Look first at an arginine near the start of the target's chain, where a loop turns into a helix. It offers a partner both a long, charged side chain and a stretch of backbone for hydrogen bonding. The target is an ArnR1-like winged helix-turn-helix domain-containing protein from Nitrososphaerota.

Here is its sequence: MKYRSRTDIFASILQSANNPKGVGITTIMYKSFLSHYQLKKYLSIMLENDLIKLEAEEHLYKITEKGLRFLQLFSNINELIDTTKEYNI

And here is our starting design, an 89-residue minibinder: QESKAEKLVDQLKEFFEIMGGMMGPEDIEWLERIFFRVLMKADFQASKEEKKGGKDDEKYKKKIKKYKKKVKKFIKLVKKVIKKKKKKK

Co-folded model of the target and the binder:
């Protein structure tokens, strides 16, 4: 059994929703490999914490500025710990 | 140089600020693994440079000490956050 951290899940959702016009929930489900129930749960948390926003009438999700910063930090941290990249001092 | 380790610590701090109360147990474990990797890589690199050593030993020793201090400080901060979450009711 493989456990995903909320960090990994949030990053996956945000990467799946990375479209300036917004992305529908079905596309996010497919790209993030989450069930509808799981995704709704995580989206609720992410909406509440301003990582993502919902364009309600269009049912499209868009990354917020805070969500984009989250992704940037996630990417930077992973690059810094990559064993094949320079970890030279 | 030492700025890469400082950069990682600063980015992890900002990441903590964004994640905050959204962290679950798996995030704490993920963070501990990242942190352990960063310490081990920094310690290994410092040992490698020390073995190569020449007359620049003193400057390199200072850099190593500074990196270890910053990483140790961050470990303590992460452990405090984890303990606070367990004690809160």
């Amino acid at each position: 059994m493989k456990y995903r951290s909320r960090t990994d899940i949030f990053a996956s959702i945000l990467q799946s929703a990375n479209n300036p016009k917004g992305v529908g929930i079905t596309t996010i489900m497919y790209k993030s490999f989450l069930s509808h129930y799981q995704l709704k749960k995580y989206l609720s948390i992410m909406l509440e914490n301003d990582l993502i926003k919902l364009e309600a009438e269009e049912h499209l999700y868009k990354i917020t500025e805070k969500g984009l910063r989250f992704l940037q930090l996630f990417s930077n941290i992973n690059e810094l710990i990559d064993t094949t990249k320079e970890y030279n001092i | 140089q030492e700025s890469k380790a400082e950069k990682l610590v600063d980015q992890l701090k900002e990441f903590f600020e964004i994640m905050g109360g959204m962290m679950g147990p798996e995030d704490i474990e993920w963070l501990e693994r990242i942190f352990f990797r960063v310490l081990m890589k920094a310690d290994f690199q410092a040992s490698k440079e020390e073995k190569k050593g020449g007359k620049d030993d003193e400057k390199y020793k200072k850099k190593i000490k500074k990196y270890k201090k910053k990483v140790k400080k961050f470990i303590k901060l992460v452990k405090k956050v984890i303990k606070k979450k367990k004690k809160k009711k």

That arginine is the target's Arg6. The binder's second helix and the loop before it meet Arg6, while its first helix lies along the target helix bearing Arg69, Phe70, Leu73 and Ile77. Every structure and binding outcome here comes from prediction, and none is measured.

## Round 1: G24N

We begin with G24N, which is predicted to leave binding about the same. The binder's loop residue Gly24 only grazes the target's Arg6, and asparagine rests against it. The added contact brings no evident benefit, so the starting design remains our baseline.

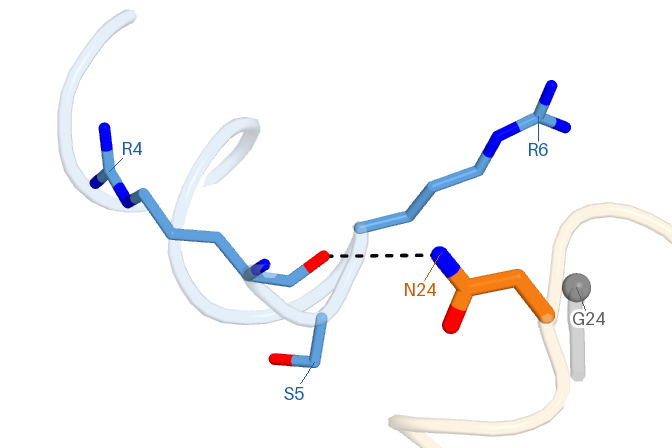
G24N beside the target's Arg4, Ser5 and Arg6, with the old side chain gray, the new one orange and target residues blue. Here and below, any dashes link polar atoms that lie close in one sampled model; the discussion ignores those that don't recur across predictions.

## Round 2: Q1M

With Q1M, predicted binding again holds level. Gln1, at the binder's tip, touches the target's last residue, Ile89, whereas methionine finds no lasting partner. This contact between chain ends seems dispensable, and Gln1 stays.

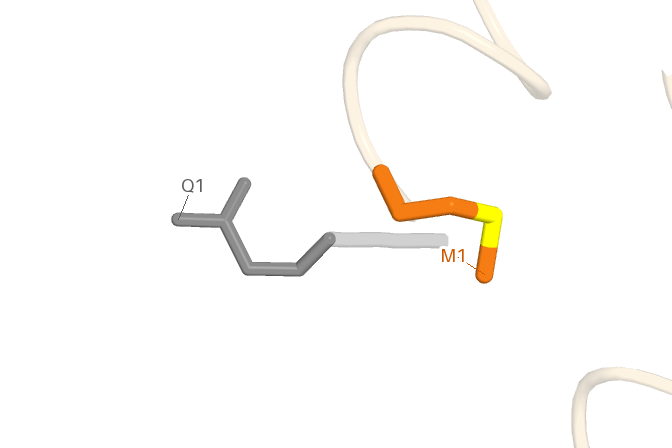
Q1M, with the old binder laid onto the new pose and no target residue near enough to draw.

## Round 3: Q11N

Q11N is predicted to boost binding, and becomes the baseline. In the binder's first helix, both amides lie against the target's Leu73 and Ile77 and hydrogen-bond to Asn76. The contacts leave the gain unexplained, though the shorter asparagine may have less freedom to lose on binding.

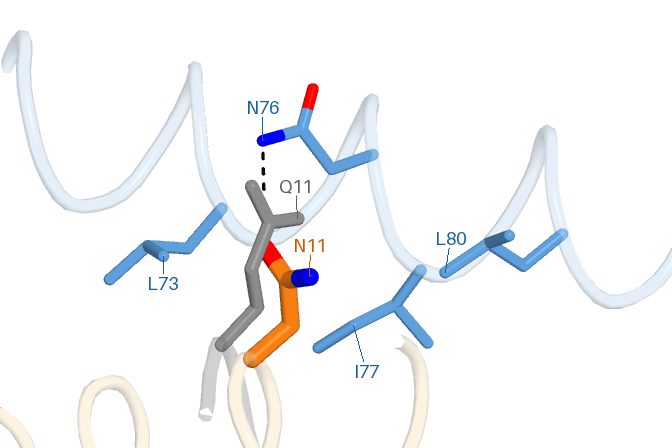
Q11N with the target's Leu73, Asn76, Ile77 and Leu80.

## Round 4: M19L

The mutation M19L is predicted to diminish binding. Like methionine, leucine at this first-helix position meets the target's Phe10 and Phe70. Elsewhere, the binder's Phe15 gains the target's Phe74, while its Lys41 loses Thr84. Perhaps an unbranched, flexible chain fits the two rings better, and we keep Met19.

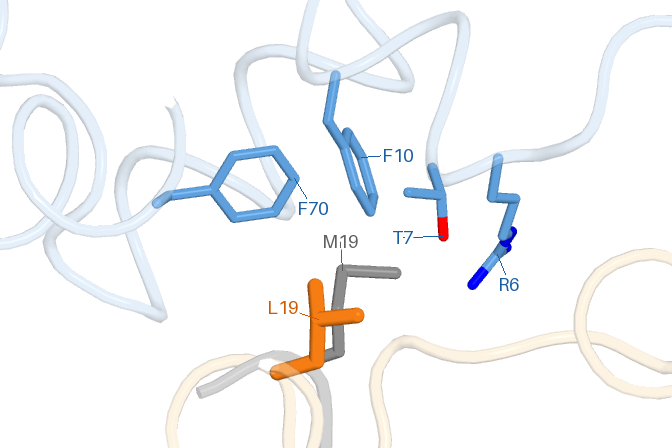
M19L with the target's Arg6, Thr7, Phe10 and Phe70.

## Round 5: L12W

Next comes L12W, predicted to diminish binding. Leu12, in the binder's first helix, sits against the target's Ile77, but tryptophan makes no stable contact, and the binder's Lys7 also leaves the target's Leu80. The large ring probably fits this spot poorly, so leucine stays.

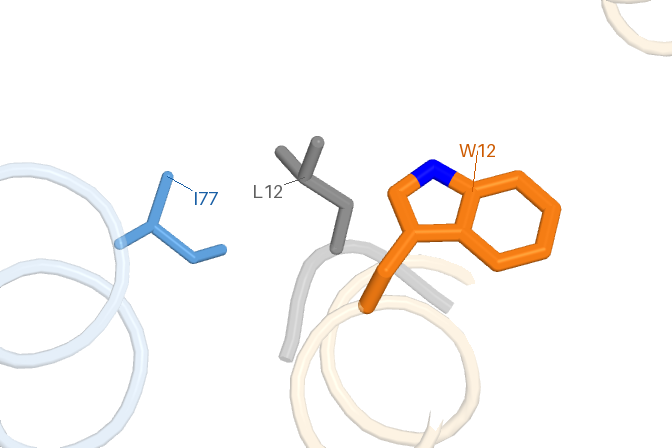
L12W next to the target's Ile77.

## Round 6: M22H

M22H, too, is predicted to diminish binding. The binder's loop residue Met22 nestles among the target's Phe10, Ile45, Asn49 and Leu51, with its backbone hydrogen-bonded to Arg6. Histidine keeps that bond and Ile45, and hydrogen-bonds to Asn49, but loses Phe10 and Leu51. This largely hydrophobic pocket may suit methionine better, and the baseline stands.

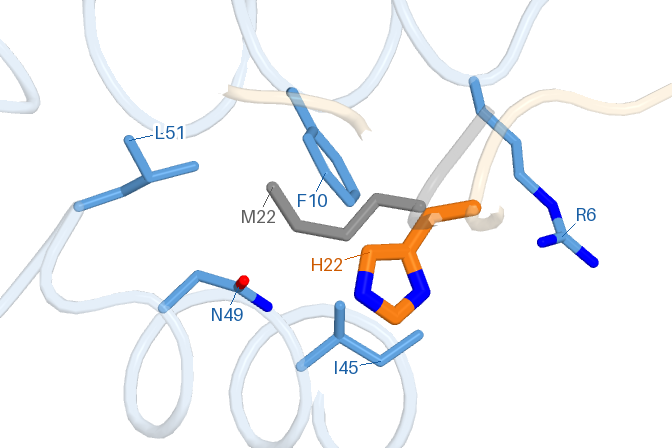
M22H among the target's Arg6, Phe10, Ile45, Asn49 and Leu51.

## Round 7: D27R

D27R is predicted to diminish binding sharply. Asp27, in the binder's second helix, hydrogen-bonds to the backbone of the target's Arg6 and Thr7, and to the Thr7 side chain. With arginine, the complex cannot be modelled with confidence. A carboxylate suits the exposed backbone amides at the start of a helix, and a long positive side chain presumably cannot replace it. Asp27 stays.

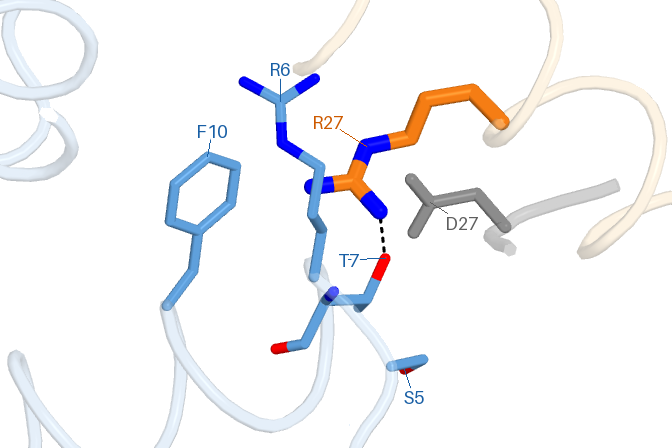
D27R with the target's Ser5, Arg6, Thr7 and Phe10.

## Round 8: L12K

For L12K, the prediction is greatly diminished binding. Where the binder's Leu12 rests on the target's Ile77, lysine yields no reliable bound arrangement. Together with tryptophan, this suggests the position needs a side chain both nonpolar and modest in size. We keep leucine.

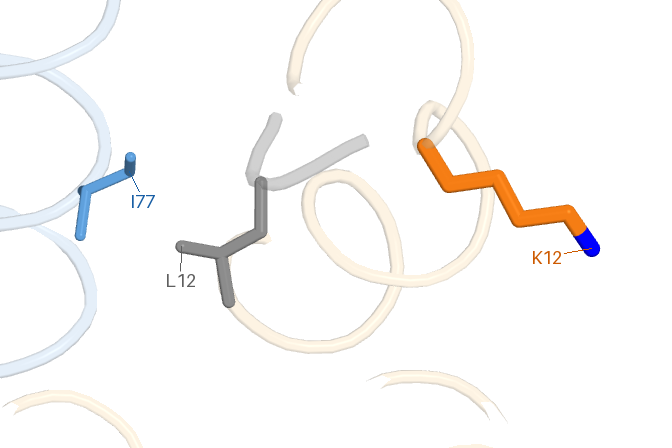
L12K laid onto the earlier design's pose, beside the target's Ile77.

## Round 9: L8F

One helical turn away, L8F is predicted to diminish binding. Phenylalanine retains leucine's contacts with the target's Ile77 and Leu80, but its neighbors suffer: the binder's Lys7 loses Leu80, and its Asn11 loses Ile77 and the bond to Asn76. The ring may nudge the helix out of place, and Leu8 remains.

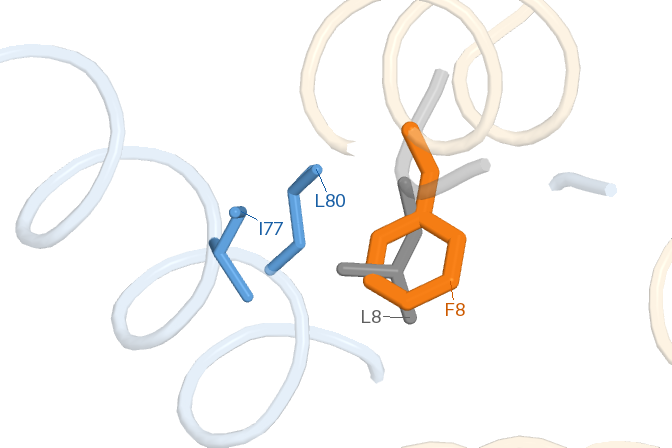
L8F against the target's Ile77 and Leu80.

## Round 10: R37E

Reversing a charge with R37E makes little difference to predicted binding. Arg37, in the binder's second helix, leans on the target's Ile81, while glutamate forms a salt bridge with the target's Lys85 instead. The trade appears even, so the baseline is unchanged.

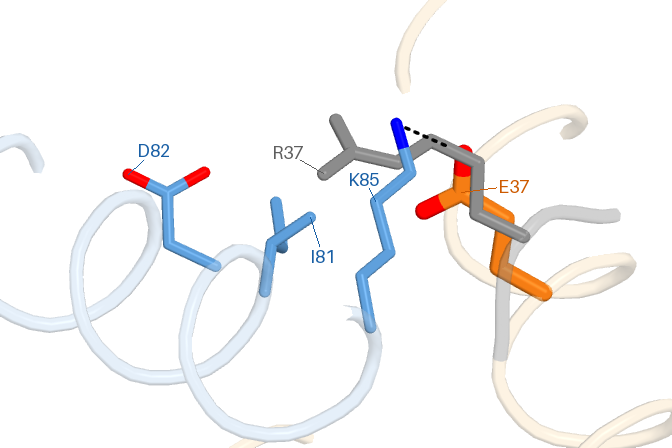
R37E near the target's Ile81, Asp82 and Lys85.

## Round 11: K41A

K41A is also predicted to be neutral. Further along the second helix, Lys41 touches the target's Thr84 and Tyr87 and hydrogen-bonds to the Thr84 backbone. Alanine merely brushes Thr84 and Ile89, suggesting that lysine's hold on this tail matters little. Without a gain, Lys41 stays.

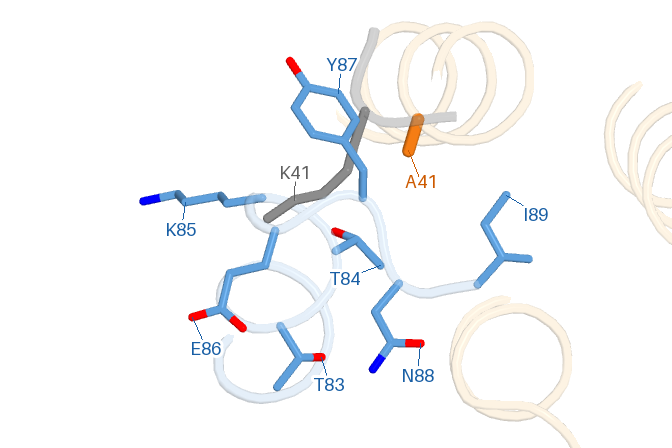
K41A beside the target's tail, from Thr83 to Ile89.

## Round 12: M22Y

Predicted binding scarcely moves with M22Y. Tyrosine keeps the backbone bond to the target's Arg6 and touches Ile45 and Asn49, but, like histidine, loses Phe10 and Leu51. New hydrogen bonds may compensate, from the binder's Ile18 backbone to the target's Asn49 and from the binder's Tyr60 to the target's Tyr87 backbone. We retain Met22.

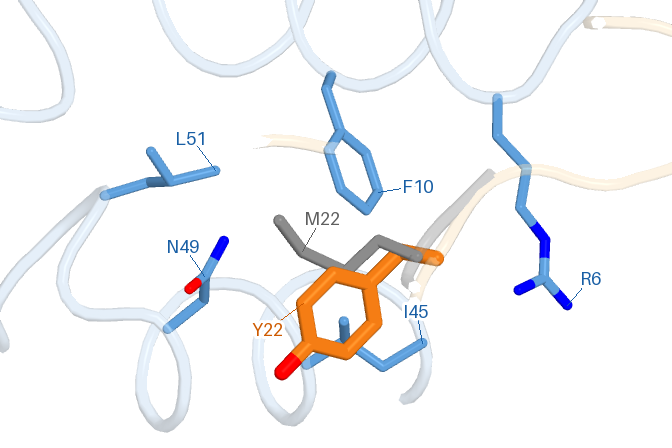
M22Y with the target's Arg6, Phe10, Ile45, Asn49 and Leu51.

## Round 13: E14Q

E14Q is predicted to boost binding substantially, giving us a new baseline. Glu14, in the binder's first helix, forms a salt bridge with the target's Arg69 and lies against Leu73. Glutamine keeps both partners, now through a neutral hydrogen bond to Arg69. Why should giving up a salt bridge help? Possibly an amide is cheaper than a carboxylate to strip of water beside leucine, though the contacts alone cannot explain so large a gain.

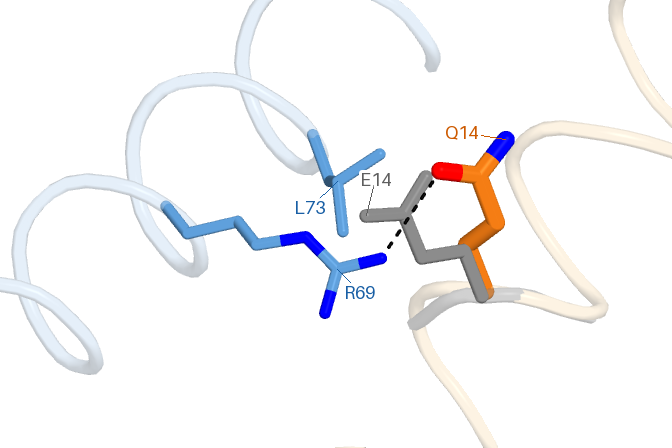
E14Q with the target's Arg69 and Leu73.

## Round 14: M22F

On this baseline, M22F is predicted to diminish binding. Phenylalanine keeps all of methionine's target partners, but nearby the binder's Asp27 swaps its bond to the target's Arg6 backbone for a salt bridge, and its Glu26 shifts from the target's Ser5 to Arg6. The ring may disturb this corner, and methionine stays.

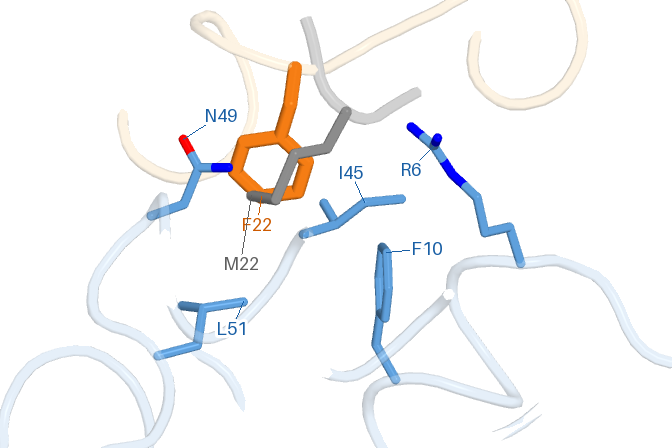
M22F among the target's Arg6, Phe10, Ile45, Asn49 and Leu51.

## Round 15: K41N

The prediction for K41N is diminished binding. The binder's Lys41 now hydrogen-bonds to the target's Ile81 backbone, whereas asparagine touches Tyr87. The binder's Arg37 takes over the bond, but its Val38 and Lys63 lose the target's tail. Since alanine was tolerated, those shifts may matter more than lysine itself. The mutation is dropped.

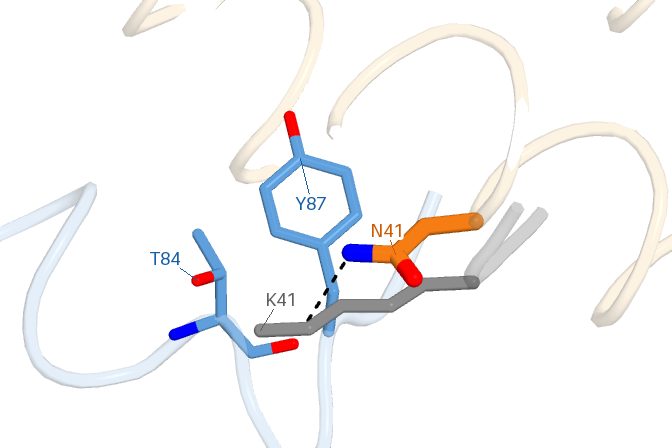
K41N near the target's Thr84 and Tyr87, with the old binder laid onto the new pose.

## Round 16: F15L

F15L is predicted to boost binding, and we carry it forward. Phe15, in the binder's first helix, touches the target's Thr7, Phe70 and Ile77. Leucine keeps the two hydrophobic partners and releases Thr7, while the binder's Trp30 gains the target's Ser5. The smaller side chain may let the surfaces settle together more comfortably.

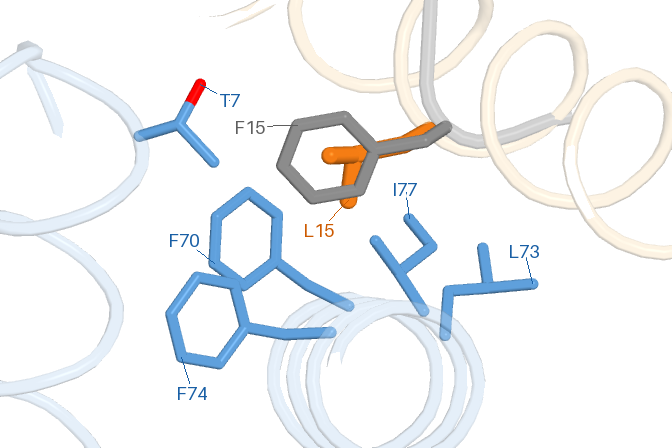
F15L with the target's Thr7, Phe70, Leu73, Phe74 and Ile77.

## Round 17: M22F

Tried with Leu15 in place, M22F is again predicted to diminish binding. Phenylalanine keeps methionine's contacts except the target's Leu51. The binder's Glu26 and Asp27 gain salt bridges to the target's Arg6, but its Met19 loses Arg6, and its Lys4 and Ala5 lose the target's Tyr87. The ring seems once more to unsettle the fit, so Met22 stays.

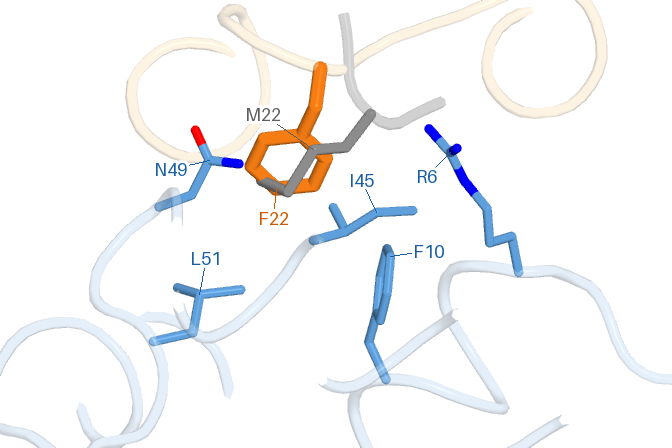
M22F with the target's Arg6, Phe10, Ile45, Asn49 and Leu51.

## Round 18: K41N

This time K41N leaves predicted binding essentially unchanged. Lysine's contact with the target's Tyr87 gives way to a hydrogen bond to the Thr84 backbone. The binder's Ser3 gains a bond to the target's tail, while its Lys4 and Tyr60 each lose one. The effect here appears to depend on how the tail settles, and Lys41 remains.

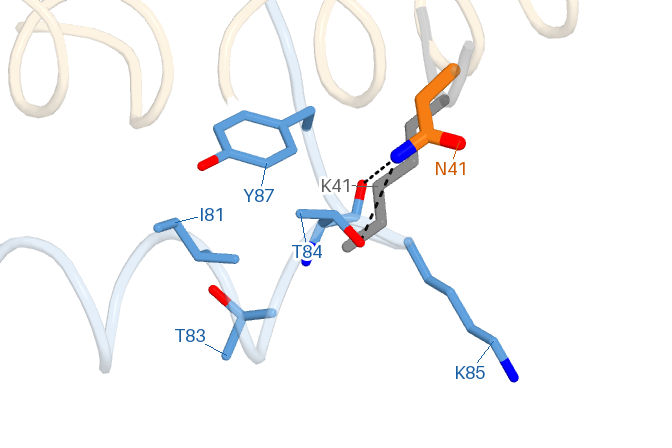
K41N beside the target's Ile81, Thr83, Thr84, Lys85 and Tyr87.

## What this target wants

The best design carries Q11N, E14Q and F15L. Its interface is modelled with confidence, and it is predicted to bind far better than the start.

Here is its sequence: QESKAEKLVDNLKQLFEIMGGMMGPEDIEWLERIFFRVLMKADFQASKEEKKGGKDDEKYKKKIKKYKKKVKKFIKLVKKVIKKKKKKK

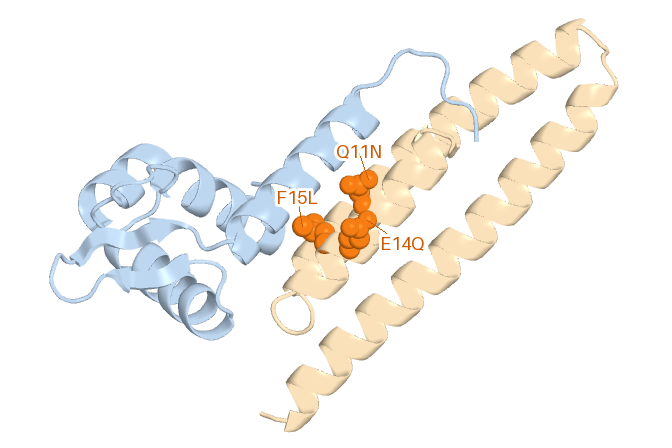
The final complex, with the target pale blue, the binder pale orange and the side chains that differ from the start as orange spheres.

Along the binder's first helix, the predictions favor moderately sized nonpolar side chains: Leu8, Leu12 and Leu15 against the target's Phe70, Ile77 and Leu80, and Met19 against its Phe10 and Phe70. Aromatic rings at 8, 12 and 15 fare worse, as do leucine at 19 and, especially, lysine at 12. Beside this strip they favor neutral amides, Asn11 for the target's Asn76 and Gln14 for its Arg69.

Around the target's Arg6, they favor Asp27 bonded to the backbone, with arginine there strongly disfavored, and Met22 in the adjoining pocket, where tyrosine only ties and histidine and phenylalanine fall short. Changes at binder positions 1, 24, 37 and 41 bring no predicted gain. Throughout, the predictions seem to reward a comfortable fit more than extra bulk or another salt bridge.